The target is the ubiquinone/menaquinone biosynthesis C-methyltransferase UbiE.

Target sequence: MSILDVGCGNGFFTYYFSKLAYTVGIDYSRYMLSINPCDLLIQGSALQLPFKTNSFDLIFCSNLLHHVEDPESVVSEMKRVSKKFVILSEPNRNNPLMALFSVLVREERGQLKFSLSYLKKVAISSGLNILDACSLGSVVPNKTPLFLLELFKKIDKKSVVGFYSIVLAHK

Starting binder: DIEKDIEKWKKQAIKIIKRIPKILKKKPLKSSGGDKKLLAIIFALQFSKRFFKKLQKKYGLDKDNIKEFFDLSFELAKEFLKEF

All structures and outcomes here are computed predictions, not laboratory measurements.

Round 1. Binder loop residue S31 hydrogen-bonds to target D132 through both backbone and side chain. What does S31R do?

Prediction: Computed binding drops sharply, and the binder cannot be placed reliably. Arginine could pair with aspartate in principle, but it is probably too long to reproduce serine's close fit.

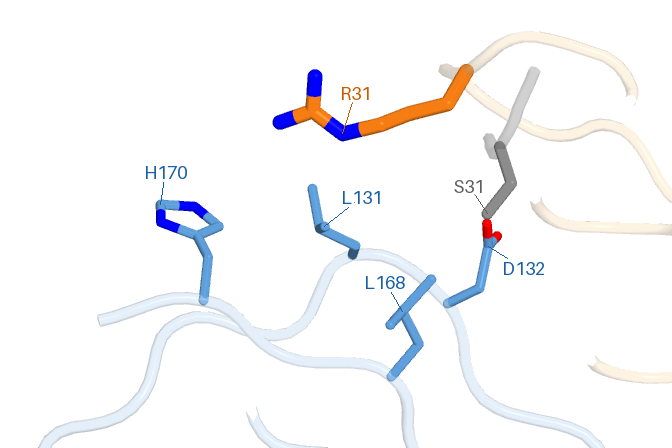
S31R overlaid on the earlier pose near target L131, D132, L168 and H170, with the old side chain gray, the new one orange and target residues blue. In every panel, a dashed line is a polar contact in that particular model; the text follows the consensus of the predictions, so the two can differ.

Round 2. In the same binder loop, L29 rests against target D132 and C134. How does L29V fare?

Prediction: It ranks worse. Valine makes no lasting contact, and binder K27, K30 and S31 lose hydrogen bonds involving backbone atoms. Leucine's extra reach may hold the loop against the target's strand.

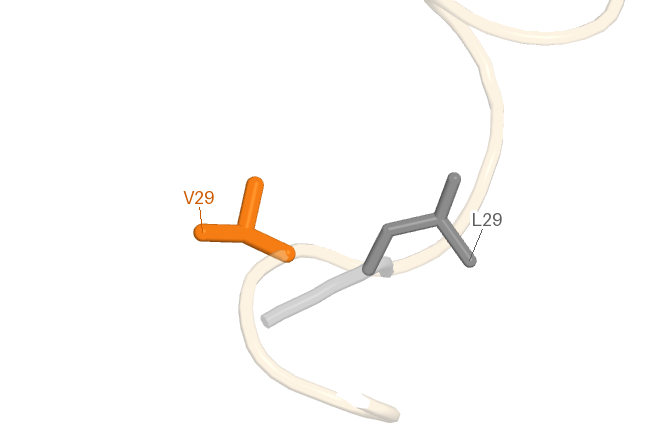
L29V, with the old binder superimposed on the new pose.

Round 3. Q46, in binder helix 2, lies against target F13 and Y164 and hydrogen-bonds to S62, N63 and S89. What follows from Q46A?

Prediction: The variant comes out far behind, with no trustworthy pose. Alanine has neither the length nor the amide to reach those polar partners, so an anchor is probably lost.

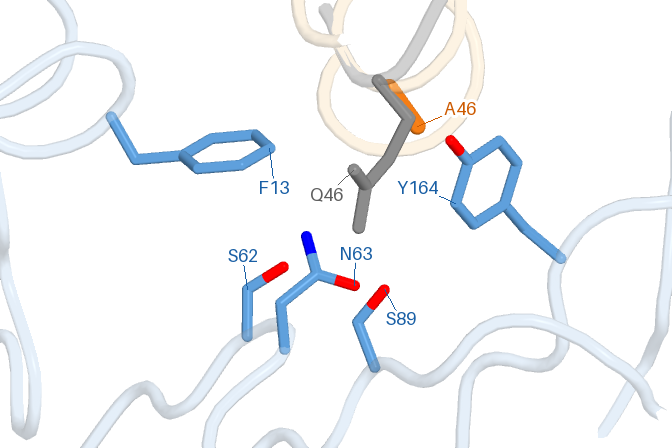
Q46A with target F13, S62, N63, S89 and Y164.

Round 4. Binder S31 bonds to target D132, while F43 in helix 2 covers target C134, S135, L136, Y164 and I166. What about S31T with F43Q?

Prediction: The pair is deleterious. T31 keeps only the backbone bond to D132, though it also packs there, and Q43 touches just L136 and I166. Binder I20 and L24 lose target L136. A polar amide likely fills this largely hydrophobic patch poorly, but the substitutions' effects cannot be separated.

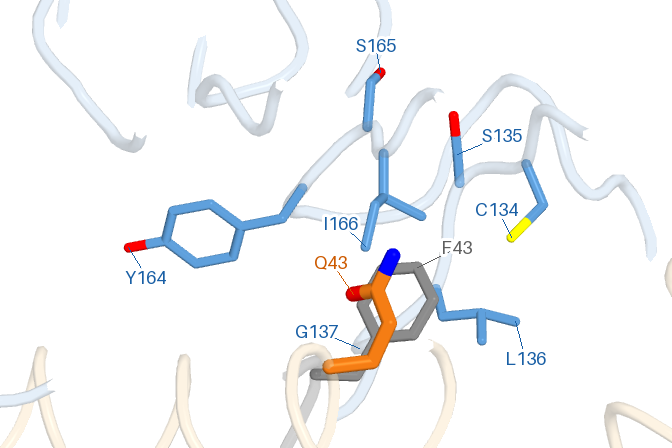
F43Q with target C134, S135, L136, Y164 and I166.

Round 5. Binder F43 occupies that same patch, and F70 in helix 3 contacts target N10, G11, F12, Y15 and P37. How do F43H and F70P fare together?

Prediction: They rank far worse, leaving the pose uncertain. Histidine is smaller and more polar than phenylalanine, while proline removes a ring contact and tends to break helices. Either could be responsible.

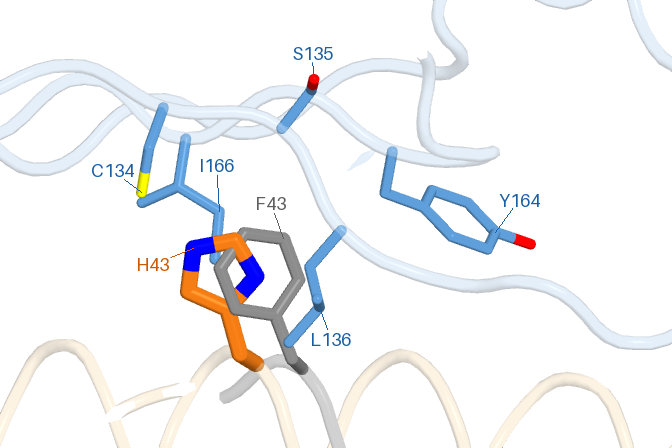
F43H with target C134, S135, L136, Y164 and I166.

Round 6. Binder loop residue K27 hydrogen-bonds to the backbone of target S135 and touches S159. What is the effect of K27F?

Prediction: Computed binding goes down. The ring settles against target K157, K158 and S159 but cannot donate the hydrogen bond, which may explain the decline. Binder R19 also loses its salt bridge to target D156, and binder I20 leaves L136.

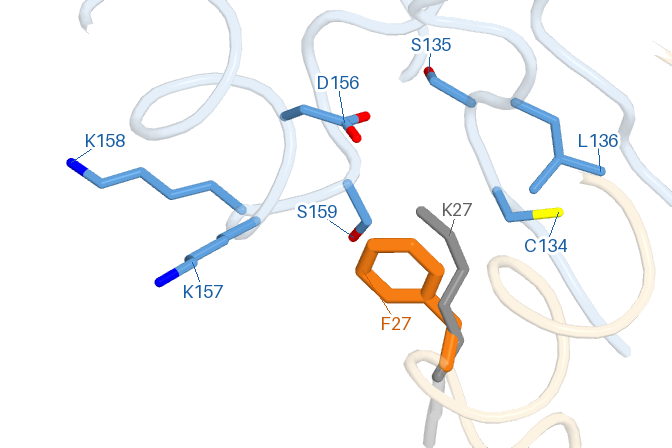
K27F with target S135, K157, K158 and S159.

Round 7. K49, in binder helix 2, leans on target F12 and F13. Where does K49V rank?

Prediction: It falls behind the current lead. Valine still touches both rings, but binder Q46 loses its bond to target N63 and L39 shifts away from target I166. Valine's branching may sit poorly in a helix, though the contacts give no clear cause.

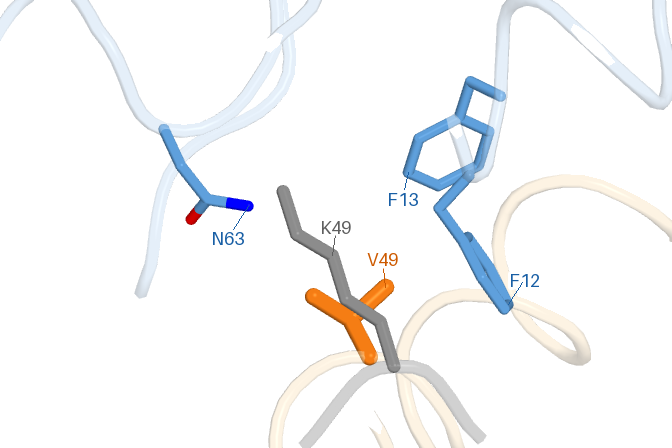
K49V with target F12, F13 and N63.

Round 8. R50, also in binder helix 2, contacts target M98 and hydrogen-bonds to Y164. What happens with R50S?

Prediction: The substitution is beneficial and becomes the current lead. Serine holds no consistent contact, while binder L39, F52 and I66 gain contacts with target D132, F12 and N10, respectively. Other contacts disappear, including binder R19's salt bridge. Removing a bulky, charged side chain may let the helices settle differently, so even a hydrogen-bonded residue can be dispensable.

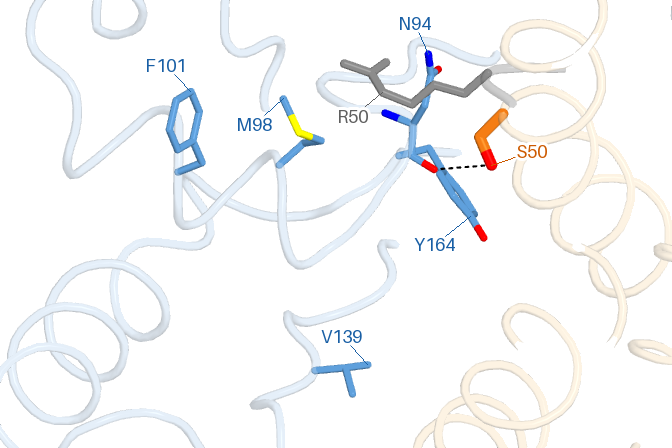
R50S with target M98, F101, V139 and Y164.

Round 9. In the current lead, L39 of binder helix 2 meets target D132 and I166. How does L39A compare?

Prediction: Computed binding falls steeply, and no dependable pose emerges. Alanine probably leaves a gap where leucine covered the target's strands.

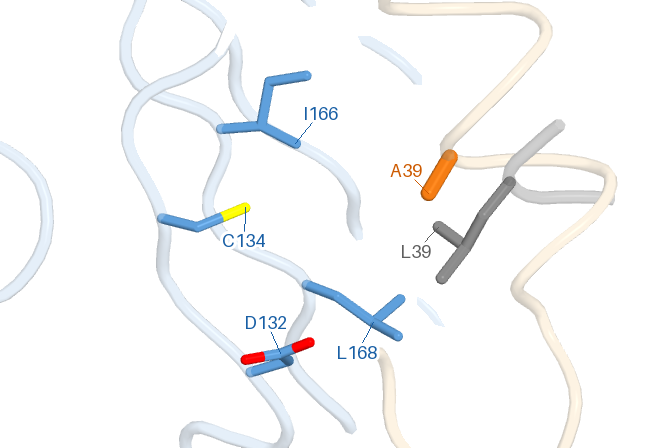
L39A with target D132, C134, I166 and L168.

Round 10. Binder S31 bonds to and packs against target D132, whereas K53 in helix 2 has no regular partner. What do S31R and K53E do together?

Prediction: They come out far behind. R31 gives up the D132 bonds and lies against target L131, while E53 only grazes target N10. S31R was very damaging alone in round 1, making it the likelier cause, though K53E's share is unknown.

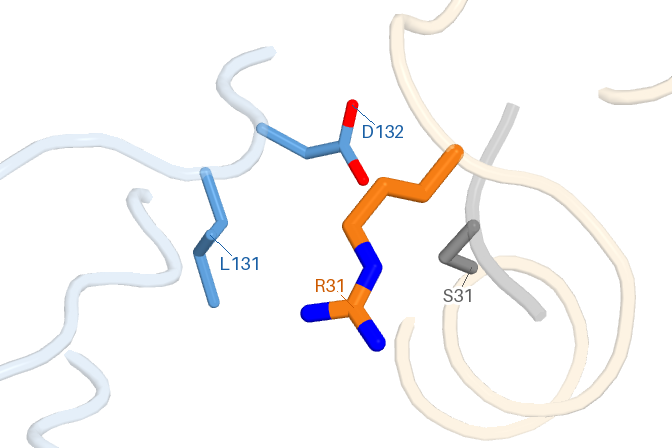
S31R with target L131 and D132.

Round 11. I23 in binder helix 1 now lacks a stable contact, while Q46 touches target F13 and Y164 and bonds to S62 and S89. What comes of I23Y with Q46F?

Prediction: The variant ranks much worse and cannot be positioned with confidence. Phenylalanine, like alanine earlier, cannot make glutamine's hydrogen bonds, suggesting that bulk is no replacement for them. I23Y may also contribute.

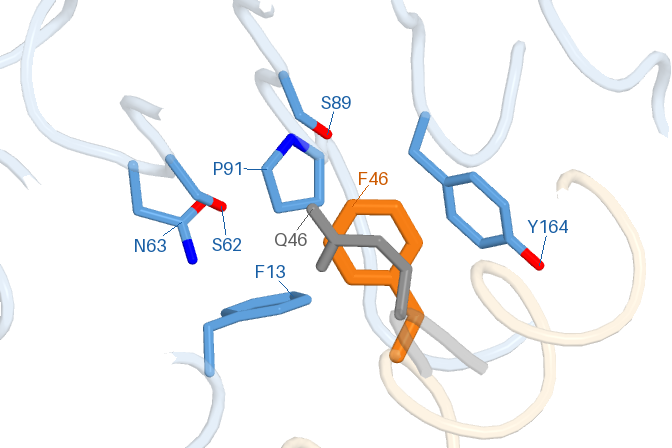
Q46F overlaid on the earlier pose near target F13, S62, N63, S89 and Y164.

Round 12. Binder K49 now touches only target F12, and A77 in helix 3 has no persistent contact. How do K49N and A77E fare?

Prediction: Computed binding goes up, and both substitutions join the current lead. N49 contacts target F12 and F13, E77 reaches target Y16, and binder I23 regains target L136. Glutamate's length may extend the interface, and a compact polar residue may suit position 49. Valine touched the same rings and ranked worse, so those contacts alone are no explanation, and neither substitution can take sole credit.

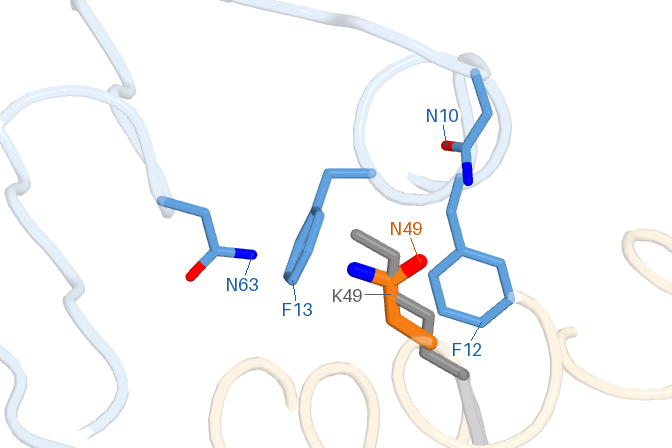
K49N with target N10, F12, F13 and N63.

Round 13. S48, in binder helix 2, sits against target F12. What does S48N do?

Prediction: It is about neutral, so the current lead keeps serine. Asparagine makes the same contact, suggesting room for either small polar residue.

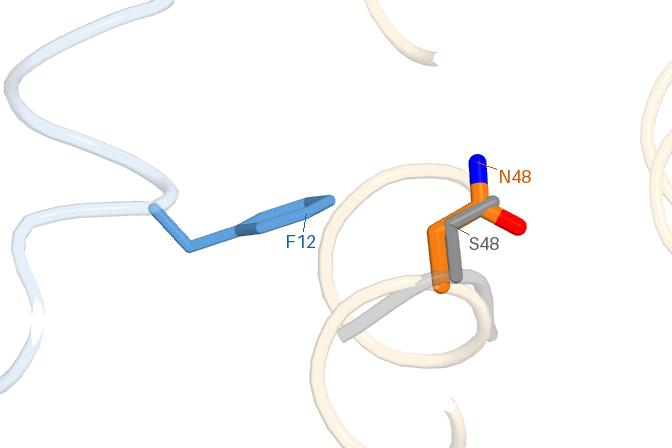
S48N with target F12.

Round 14. Binder F52 in helix 2 touches target N10, and binder K63 in helix 3 touches target I35. What results from F52S with K63W?

Prediction: The pair ranks worse. S52 only brushes target F12, while W63 spreads over target G11, F12, Y15 and P37. The binder shifts, and its N49, I66 and K67 lose target F13, P37 and Y15, respectively. Tryptophan may crowd a surface that binder F70 already covers, or the missing F52 ring may matter.

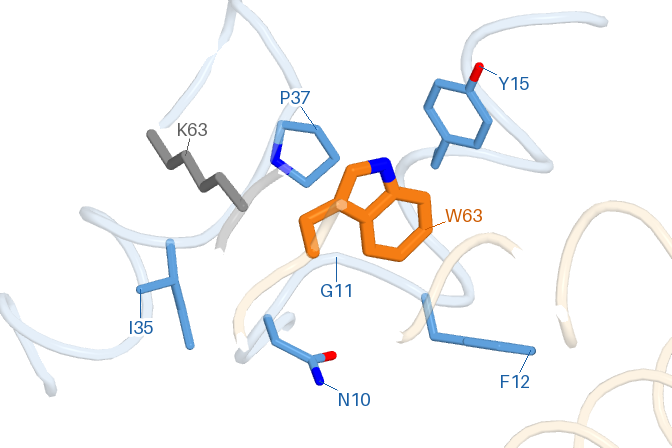
K63W near target G11, F12, Y15, I35 and P37, with the old binder superimposed on the new pose.

Round 15. R19 in binder helix 1 only skims target S138, while F70 lies across target N10, G11, F12, Y15 and P37. How do R19L and F70Y compare with the current lead?

Prediction: They come out behind. L19 finds no lasting partner, and binder N49 loses target F13. Y70 keeps the ring's contacts and adds hydrogen bonds to target N10. The contacts do not readily explain the decline, which could stem from either substitution.

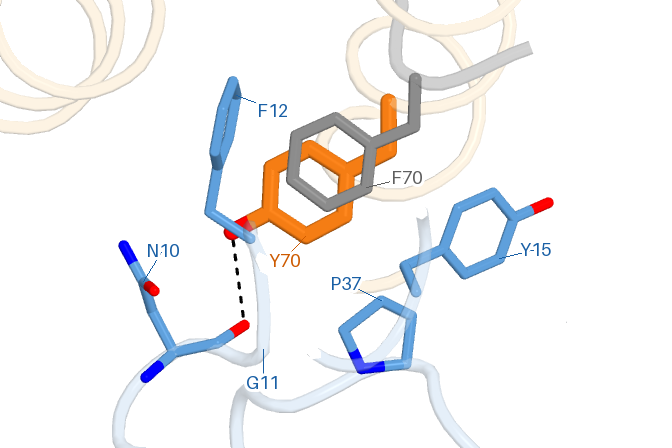
F70Y with target N10, G11, F12, Y15 and P37.

The best design is the lead from round 12, carrying K49N, R50S and A77E. Its predicted binding is far better than the starting binder's, and its interface is modelled with confidence.

Final binder: DIEKDIEKWKKQAIKIIKRIPKILKKKPLKSSGGDKKLLAIIFALQFSNSFFKKLQKKYGLDKDNIKEFFDLSFELEKEFLKEF

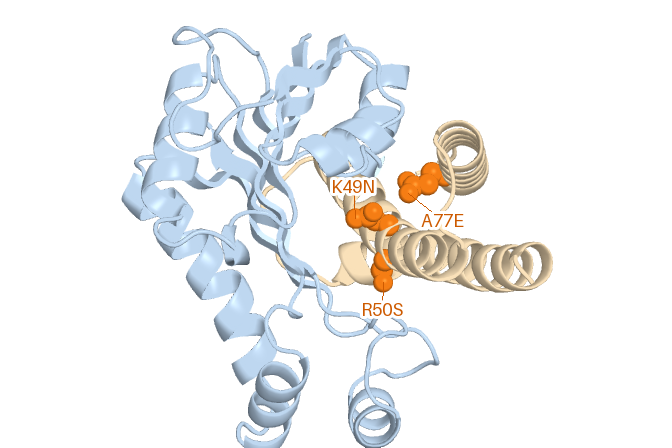
The final complex, with the target pale blue, the binder pale orange and side chains that differ from the start as orange spheres.

The predictions favor a binder whose helix 2 lays hydrophobic side chains across the target's strands: L39, I42 and F43 around target I166, with glutamine at 46 bonding to target S62 and S89. In the binder loop, they favor K27 for target S135, leucine's reach at 29 and serine at 31 for target D132. Binder I20, I23 and L24 cover target L136, while L45, F70 and F74 meet the aromatic surface formed by target F12, F13, Y15 and Y16.

Serine is preferred to arginine at binder position 50, N49 and E77 are favored as a pair, and position 48 accepts serine or asparagine. The predictions argue against shortening binder L29, L39 or Q46, and against arginine at 31, phenylalanine at 27 or valine at 49. Polar replacements for F43, changes to F70, phenylalanine at 46 and tryptophan at 63 also warrant caution, though each ranked worse only in combination with another substitution.